Researcher: The target is a STAS/SEC14 domain-containing protein from Paraglaciecola.

Its sequence is: MIFTQHHRLDLTNKVVIVEAVGHVEHVDNMEIVLKKAINLAHVHNLKGILLDLSEVELSYDNVRLMDILLRMRDEDWLGLLRVARLLPKVDLGHTHALIADISQKFSLPIRNFESKSKAIAWLLYNYER

The starting minibinder, of 77 residues, is: SDGPIDTIDILSVKDDDKKIEVELEVTIDGKKRKAKVKPLKADATEEKMKEYAKKLKGFTPEQASTIVESAFLLVPN

The predicted pose of the binder on its target:
Amino acid sequence: MIFTQHHRLDLTNKVVIVEAVGHVEHVDNMEIVLKKAINLAHVHNLKGILLDLSEVELSYDNVRLMDILLRMRDEDWLGLLRVARLLPKVDLGHTHALIADISQKFSLPIRNFESKSKAIAWLLYNYER
Amino acid sequence: SDGPIDTIDILSVKDDDKKIEVELEVTIDGKKRKAKVKPLKADATEEKMKEYAKKLKGFTPEQASTIVESAFLLVPN
């Protein structure tokens, strides 16, 4: 195991925060973590998920990544939720950019951020929802 | 304090053979309090959540329900 994660609920600001550390080579592990955050957000009627990946290295298989995002769209996992992905300061791979590109094409509300404050602002921002 | 829970911090989830131990820290009116819920894996149902909520001492019924609901979502299927 080279991947750890931690869930925190901010019920006042209506956000689930996921803090993860390590190397993720199996997209299934991230799917499990994200599904738990989605379930917590739905049960508590929250607005968004901050996925803090600033200490995470991803090396997913592109085919499995596409399958996850397709299922997320087709099965409507998010509903009205937004997912803000807080990235490492230095990203030497292209996996995060690929996730953003696919999300845009699928009209999934998933965006990458380099600033935690900007990520939270986007999660809470009301007039374009 | 009788106010609503402001935040829930999932401190640990320990997976045992037949049960899960979930330790949480909640913030109510600016004060942090810890809670521990030890559901049997077979008990992940709405009826059983109410039984576990009644066992949480020192919380209002609404606070206890919120805590147990969060803990039960962390129990694997």
């Amino acid at each position: 195991m080279i991947f750890t994660q931690h869930h925190r609920l901010d019920l006042t600001n209506k956000v689930v925060i996921v803090e993860a550390v390590g190397h993720v080579e199996h997209v299934d592990n991230m799917e499990i973590v994200l599904k738990k955050a989605i379930n917590l957000a739905h049960v508590h009627n929250l607005k968004g998920i901050l996925l803090d990946l600033s200490e995470v290295e991803l090396s997913y298989d592109n085919v499995r990544l596409m399958d996850i995002l397709l299922r997320m769209r087709d099965e409507d996992w998010l509903g009205l939720l937004r997912v803000a992905r807080l990235l490492p300061k230095v990203d030497l791979g292209h996996t995060h950019a690929l996730i953003a590109d696919i999300s845009q094409k699928f009209s999934l509300p998933i965006r990458n951020f380099e600033s935690k404050s900007k990520a939270i602002a986007w999660l809470l921002y009301n007039y374009e929802r | 304090s009788d106010g609503p829970i402001d935040t829930i911090d999932i401190l640990s989830v320990k997976d045992d053979d037949k049960k899960i131990e979930v330790e949480l820290e909640v913030t109510i009116d600016g004060k942090k309090r810890k809670a521990k819920v030890k559901p049997l894996k077979a008990d992940a149902t709405e009826e059983k959540m109410k039984e576990y909520a009644k066992k949480l001492k020192g919380f209002t019924p609404e606070q206890a329900s919120t805590i147990v609901e969060s803990a039960f979502l962390l129990v694997p299927n």

Where does it sit?

Modeller: Its first strand pairs with the target strand running from His6 to Asp10 and reaches the loop at target Leu11 and Thr12. Its second helix lies against the target helix bearing Leu40, Val43 and His44. All structures and binding changes here are computed predictions, not measurements.

Researcher: The first trial makes three binder edits: p.Ile8Lys, p.Thr66Asp and p.Ala71Ile. In the strand, Ile8 pairs its backbone with target Leu9 and rests against target Leu9 and Leu11. In the helix, Thr66 grazes target Leu11 and His44, while Ala71 has no lasting contact. Does this variant hold on more tightly?

Modeller: Seemingly not; its predicted grip loosens, and it has no reliable placement. A charge between leucines may be costly, but the edits cannot be separated. The starting design remains the incumbent, the best so far.

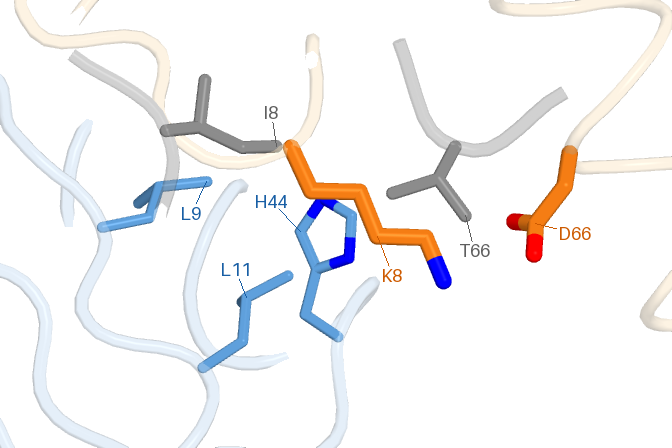
Edits p.Ile8Lys and p.Thr66Asp are overlaid on the earlier pose, with old side chains gray, new ones orange, and target Leu9, Leu11 and His44 blue. These views use one predicted model apiece and draw its polar contacts as dashes; only those that persist from model to model count as bonds in the text.

Researcher: If p.Ile8Arg, replacing that same leucine-facing isoleucine, were the only difference, would binding remain the same?

Modeller: No, it is predicted to decrease, again without a trustworthy pose. This hydrophobic patch probably has no use for a long, charged side chain.

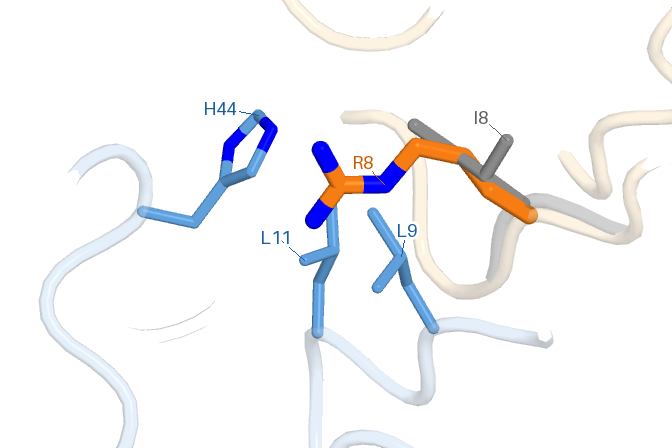
Edit p.Ile8Arg is overlaid on the earlier pose beside target Leu9, Leu11 and His44.

Researcher: Binder Glu69, in the helix, only brushes target Val43 and His44. Is p.Glu69Lys harmful or helpful?

Modeller: Helpful, apparently, with a large predicted gain, so this becomes the incumbent. Lys69 lies against target Val43. Its long hydrocarbon stem may cover the valine, though removing the negative charge could also matter.

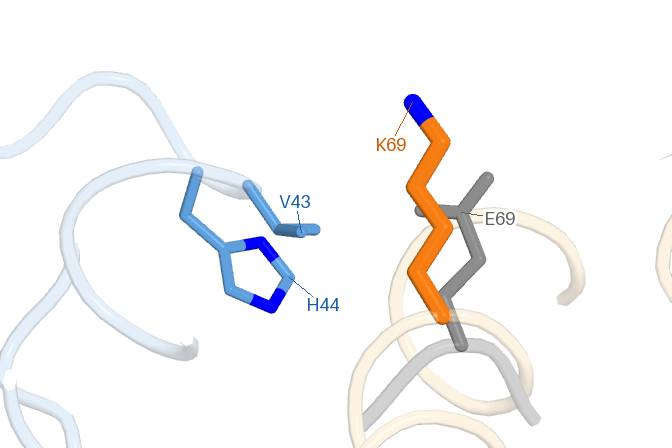
Edit p.Glu69Lys is shown with target Val43 and His44.

Researcher: Binder Ile10 makes backbone hydrogen bonds with target His6 and His7. Does p.Ile10Asn tighten the hold?

Modeller: Seemingly not; the modelled hold weakens. Asn10 keeps those bonds, so they don't explain it. Isoleucine may simply support a strand better than asparagine does.

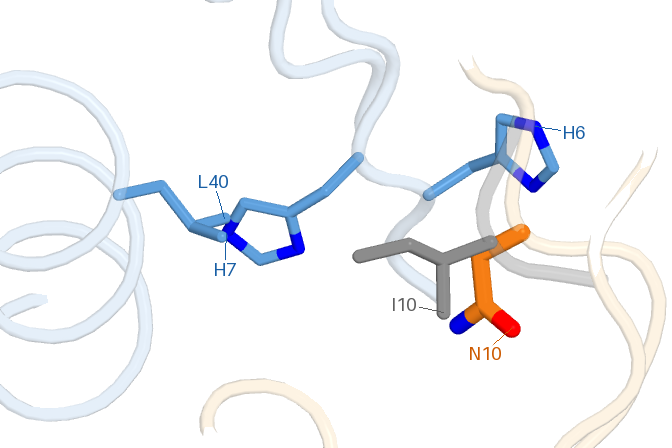
Edit p.Ile10Asn is shown with target His6, His7 and Leu40.

Researcher: Binder Asp9 hydrogen-bonds to target His6 and leans on target Arg8, Thr66 skims target Leu11 and His44, and Leu74 meets target Lys36. With p.Asp9Ser, p.Thr66Ser and p.Leu74Glu, would binding stay the same?

Modeller: No, it is expected to fall. Glu74 forms a salt bridge with target Lys36, but Ser9 hardly reaches the target strand and Ser66 only grazes target His44. The new ion pair may not repay the lost contacts.

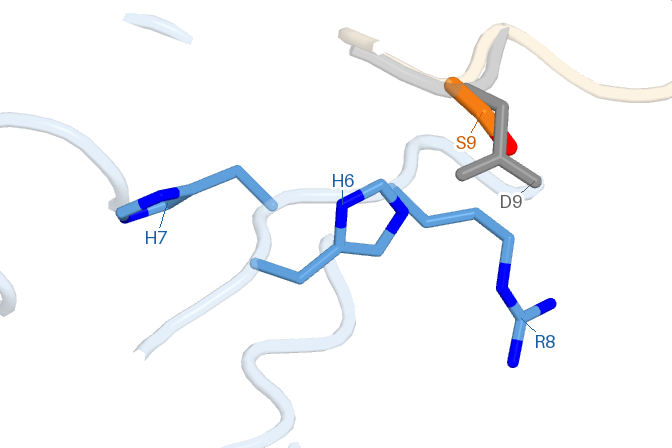
Edit p.Asp9Ser is shown with target His6, His7 and Arg8.

Researcher: Binder Pro4, in a loop, has no stable contact, Ile8 sits on target Leu9 and Leu11, and Lys69 on target Val43. Do p.Pro4Asp, p.Ile8Val and p.Lys69Leu together harm or help?

Modeller: They appear very harmful to predicted binding, and no dependable pose emerges. Valine may be too short to span the leucines, but either other edit could contribute.

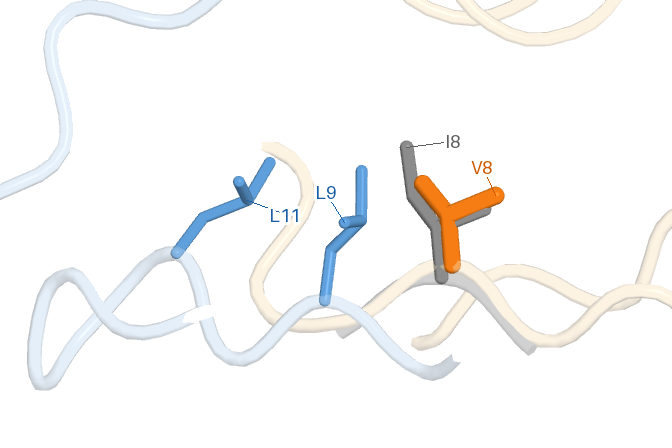
Edit p.Ile8Val is overlaid on the earlier pose beside target Leu9 and Leu11.

Researcher: Binder Asp6 pairs its backbone with target Leu11 and Thr12, with a further hydrogen bond to the threonine. Ser70 hydrogen-bonds to target His44, and Leu73 covers target Asn39, Leu40 and Val43. Does a variant with p.Asp6His, p.Ser70Asp and p.Leu73His grip more tightly?

Modeller: Seemingly not; its computed grip loosens sharply. Binder His6 keeps only the backbone pairing. Asp70 still bonds to target His44 and now meets target Leu9, while His73 touches target Val43 and makes a backbone hydrogen bond with target Asn39. The lost bond and the polar groups on hydrophobic surface are plausible costs.

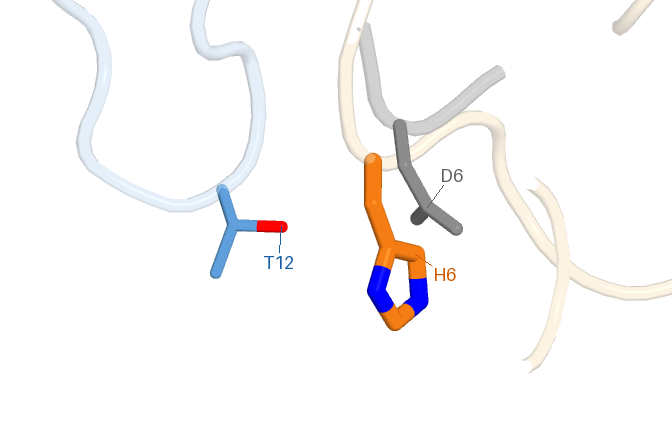
Edit p.Asp6His is shown with target Thr12.

Researcher: Binder Asp15, in the strand, has no regular partner, Leu73 covers target Asn39, Leu40 and Val43, and Leu74 meets target Lys36. With p.Asp15Glu, p.Leu73Ala and p.Leu74Ile, would binding be unchanged?

Modeller: No, it is predicted to increase, and all three edits join Lys69 in the incumbent. Glu15 still has no partner. Ala73 keeps the leucine's neighbours and adds a backbone hydrogen bond with target Asn39, while Ile74 reaches target His7, Lys36 and Leu40. Binder Ile10 also settles against target His7, and binder Pro76 against target Lys36. A smaller residue at 73 may let the helix sit closer, though no edit is isolated.

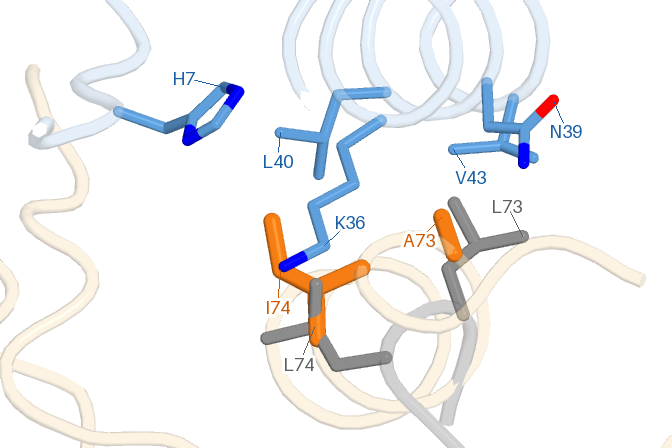
Edits p.Leu73Ala and p.Leu74Ile are shown with target His7, Lys36, Asn39, Leu40 and Val43.

Researcher: Binder Lys69 now just skims target Val43 and His44, Ser70 bonds to that histidine, and Ile74 has the contacts you describe. Are p.Lys69Glu, p.Ser70Glu and p.Ile74Tyr harmful or helpful?

Modeller: Harmful, apparently: predicted binding drops steeply and the placement becomes uncertain. Glutamate at 69 undoes an earlier gain, and the larger residues at 70 and 74 may crowd the interface.

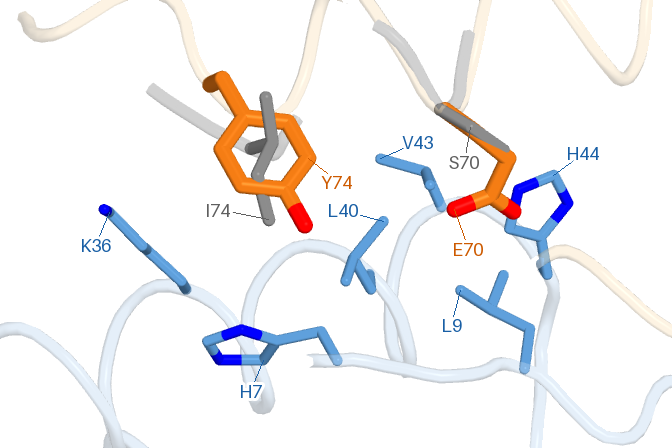
Edits p.Ser70Glu and p.Ile74Tyr are overlaid on the earlier pose beside target His7, Leu9, Lys36, Leu40, Val43 and His44.

Researcher: Does p.Ser70Leu alone, replacing the serine bonded to target His44, give a firmer hold?

Modeller: Seemingly not; the predicted hold is far weaker. Leu70 trades the hydrogen bond for contact with target Leu9. Binder Thr7 gains target Asp10, but binder Ile8, Thr66 and Ala73 lose their packing against target Leu9, His44 and Asn39, respectively. The added bulk probably displaces its neighbours.

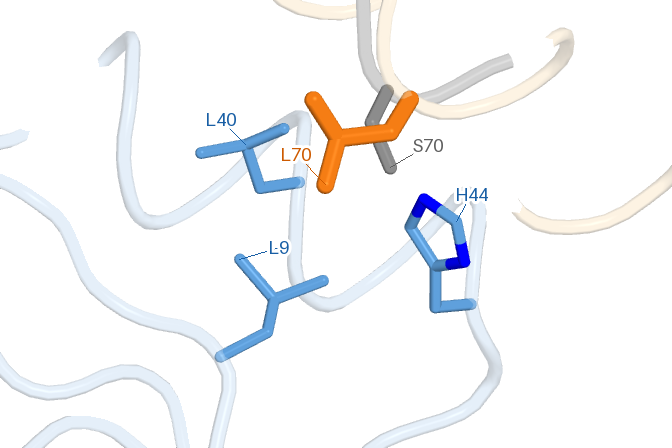
Edit p.Ser70Leu is shown with target Leu9, Leu40 and His44.

Researcher: Binder Ile5, in the loop before the strand, rests on target Leu11. If p.Ile5Tyr were the only difference, would binding remain the same?

Modeller: No, it would decrease greatly in the prediction. Tyr5 scarcely meets that leucine, and binder Asp6 loses a hydrogen bond to target Thr12. The ring may fit poorly and shift the adjoining residue.

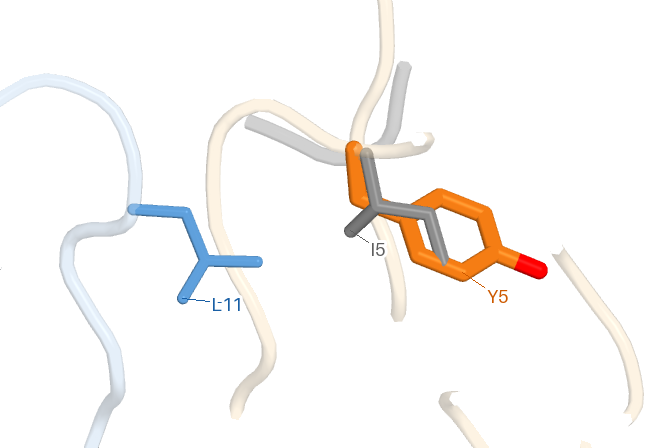
Edit p.Ile5Tyr is shown with target Leu11.

Researcher: Is p.Lys69Trp, at the lysine skimming target Val43 and His44, harmful or helpful?

Modeller: Neither, apparently; predicted binding is similar and the incumbent stays. Trp69 lies on target Val43, while binder Pro76 leaves target Lys36. Since tryptophan serves about as well, lysine's earlier advantage may owe more to removing glutamate than to adding a positive charge.

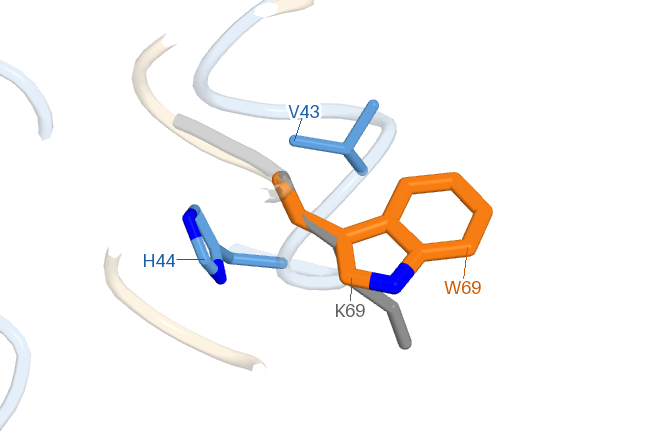
Edit p.Lys69Trp is shown with target Val43 and His44.

Researcher: In the incumbent, Thr66 rests against target His44. Does the p.Thr66Leu variant hold on more tightly?

Modeller: Seemingly not; its modelled grip stays similar, and the edit is not kept. Leu66 meets the same histidine, suggesting the threonine hydroxyl is dispensable. Binder Pro76 again loses target Lys36.

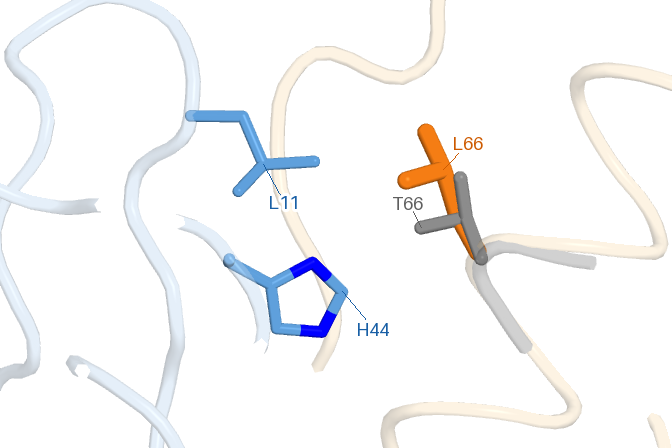
Edit p.Thr66Leu is shown with target Leu11 and His44.

Researcher: Binder Ile8 spans target Leu9 and Leu11. Would p.Ile8Thr alone leave binding as it is?

Modeller: No, computed binding decreases. Thr8 keeps the backbone pairing and packing with target Leu9 but loses target Leu11, and binder Pro76 comes off target Lys36. Threonine branches like isoleucine, yet is probably too small and polar to cover both leucines.

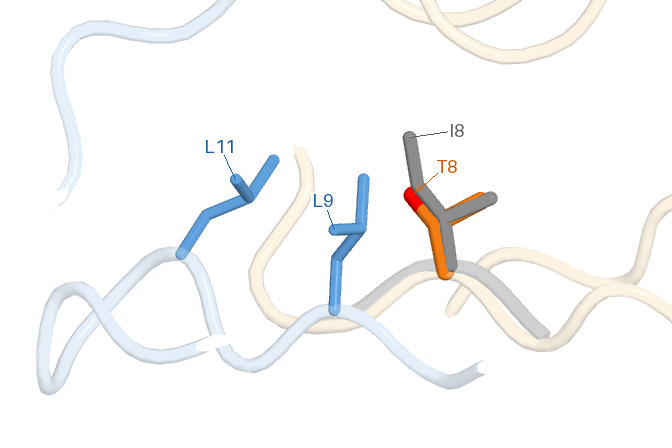
Edit p.Ile8Thr is shown with target Leu9 and Leu11.

Researcher: Take p.Ile8Arg, p.Ser70Thr and p.Ile74Val together. Ile8 covers those leucines, Ser70 bonds to target His44, and Ile74 touches target His7, Lys36 and Leu40. Harmful or helpful?

Modeller: Harmful, apparently, with a large predicted loss and no credible pose. Arginine at 8 is already unfavorable alone; the share of the other edits is unknown.

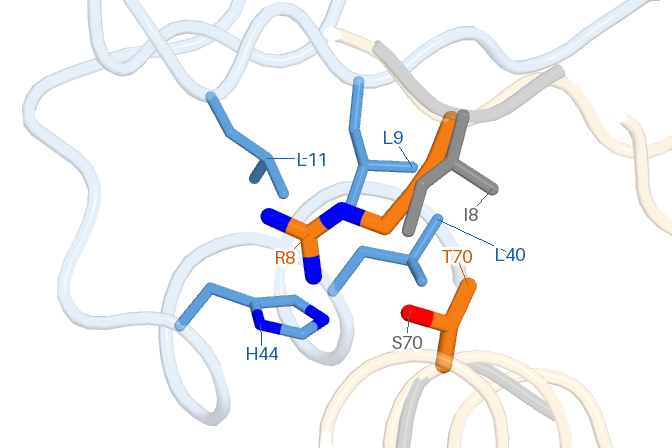
Edits p.Ile8Arg and p.Ser70Thr are overlaid on the earlier pose beside target Leu9, Leu11, Leu40 and His44.

Researcher: Binder Ile5 touches target Leu11, Asp9 now forms a salt bridge with target Arg8, and Ala73 nestles against target Asn39, Leu40 and Val43. Do p.Ile5Leu, p.Asp9Gly and p.Ala73Val tighten the grip?

Modeller: Seemingly not; the predicted grip is much looser. Leu5 keeps its partner, but Gly9 only brushes the target strand, and Val73 loses the backbone bond with target Asn39. Binder Asp6 loses a bond to target Thr12, and binder Ile74 and Pro76 part from target Leu40 and Lys36, respectively. Glycine may slacken the strand while valine props the helix away.

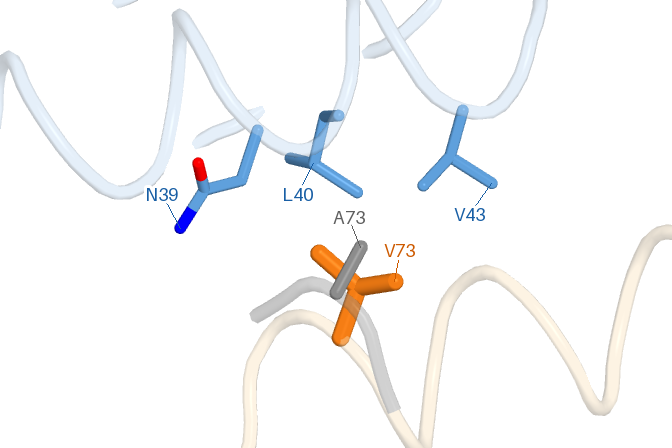
Edit p.Ala73Val is shown with target Asn39, Leu40 and Val43.

Researcher: If p.Asp9Leu, replacing the aspartate paired with target Arg8, were the only difference, would binding remain the same?

Modeller: Yes, it is predicted to stay about the same, so the incumbent stands. Leu9 still lies along the arginine, though the salt bridge goes, as does binder Pro76's contact with target Lys36. Packing may be enough here.

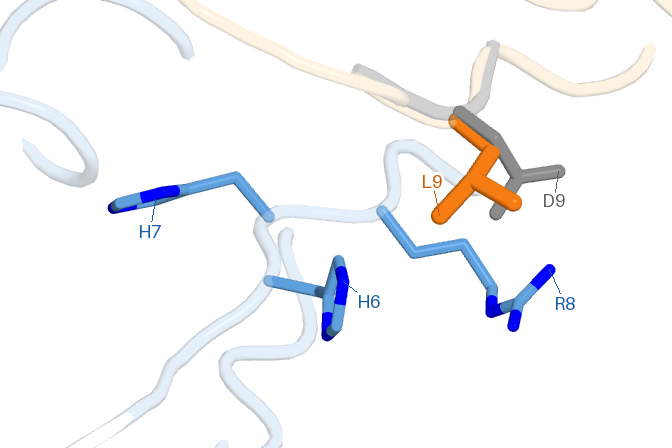
Edit p.Asp9Leu is shown with target His6, His7 and Arg8.

Researcher: Binder Asp9 pairs with target Arg8, Ala73 bonds to target Asn39, and Ile74 meets target His7, Lys36 and Leu40. Do p.Asp9Glu, p.Ala73Leu and p.Ile74Leu harm or help?

Modeller: They apparently do great harm to modelled binding. Glu9 and Leu73 keep their packing but lose the salt bridge and backbone bond, respectively, and Leu74 merely grazes target Leu40. Binder Thr66 loses target His44, and binder Pro76 loses target Lys36. Both leucines return while Glu15 stays, which suggests the earlier gain comes from the helix pair, although Glu9 clouds the comparison.

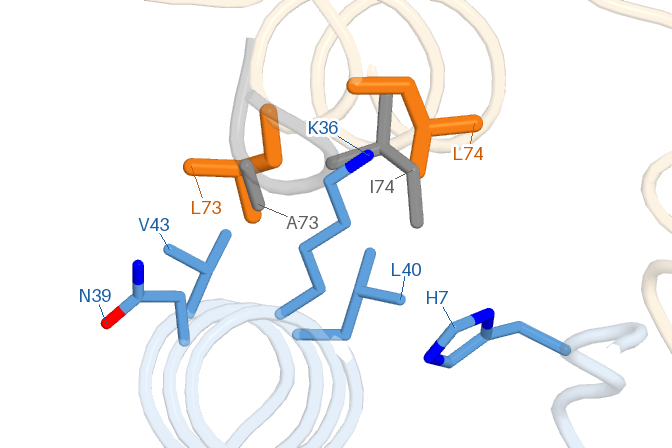
Edits p.Ala73Leu and p.Ile74Leu are shown with target His7, Lys36, Asn39, Leu40 and Val43.

Researcher: Does p.Thr66Ile, at the threonine resting on target His44, give a tighter hold?

Modeller: Seemingly not; the expected hold is similar, and the incumbent stays. Ile66 keeps that contact, as leucine does, so the position appears tolerant.

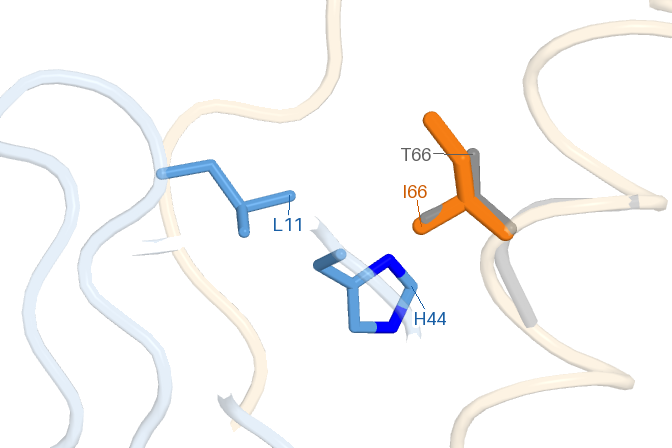
Edit p.Thr66Ile is shown with target Leu11 and His44.

Researcher: Which design is best overall?

Modeller: The one carrying p.Asp15Glu, p.Glu69Lys, p.Leu73Ala and p.Leu74Ile. Its predicted binding is far better than the start's, and its interface is modelled with confidence.

Its sequence is: SDGPIDTIDILSVKEDDKKIEVELEVTIDGKKRKAKVKPLKADATEEKMKEYAKKLKGFTPEQASTIVKSAFAIVPN

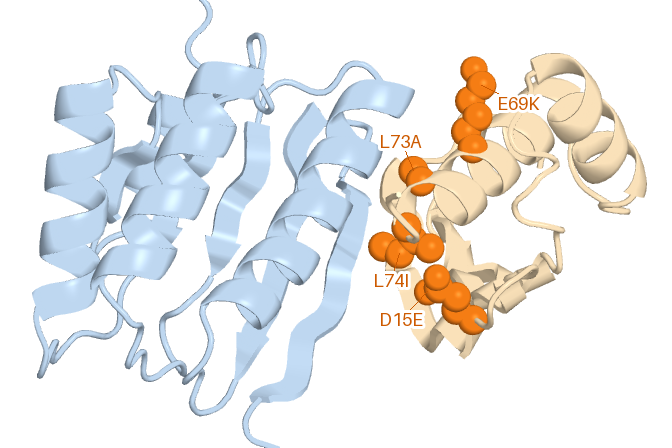
The whole final complex has the target in pale blue, the binder in pale orange, and side chains that differ from the start as orange spheres.

Researcher: What does this target want from a binder?

Modeller: The predictions favor a strand whose backbone pairs with target His7, Leu9 and Leu11, with isoleucines at binder positions 5, 8 and 10 covering those residues and Asp6 bonding to target Thr12. On the binder helix, they favor a small Ser70 bonded to target His44, and Ala73 together with Ile74 against the surface around target Lys36, Asn39, Leu40 and Val43. There is latitude at binder position 9 for aspartate or leucine, at 66 for threonine, leucine or isoleucine, and at 69 for lysine or tryptophan. Binder Pro76's contact seems dispensable.

They disfavor charged or polar residues at binder position 8, asparagine at 10, tyrosine at 5, glutamate at 69 and bulk at 70. Larger residues at 73 and replacements for Ile74 also fare poorly, though that evidence comes only from combined edits.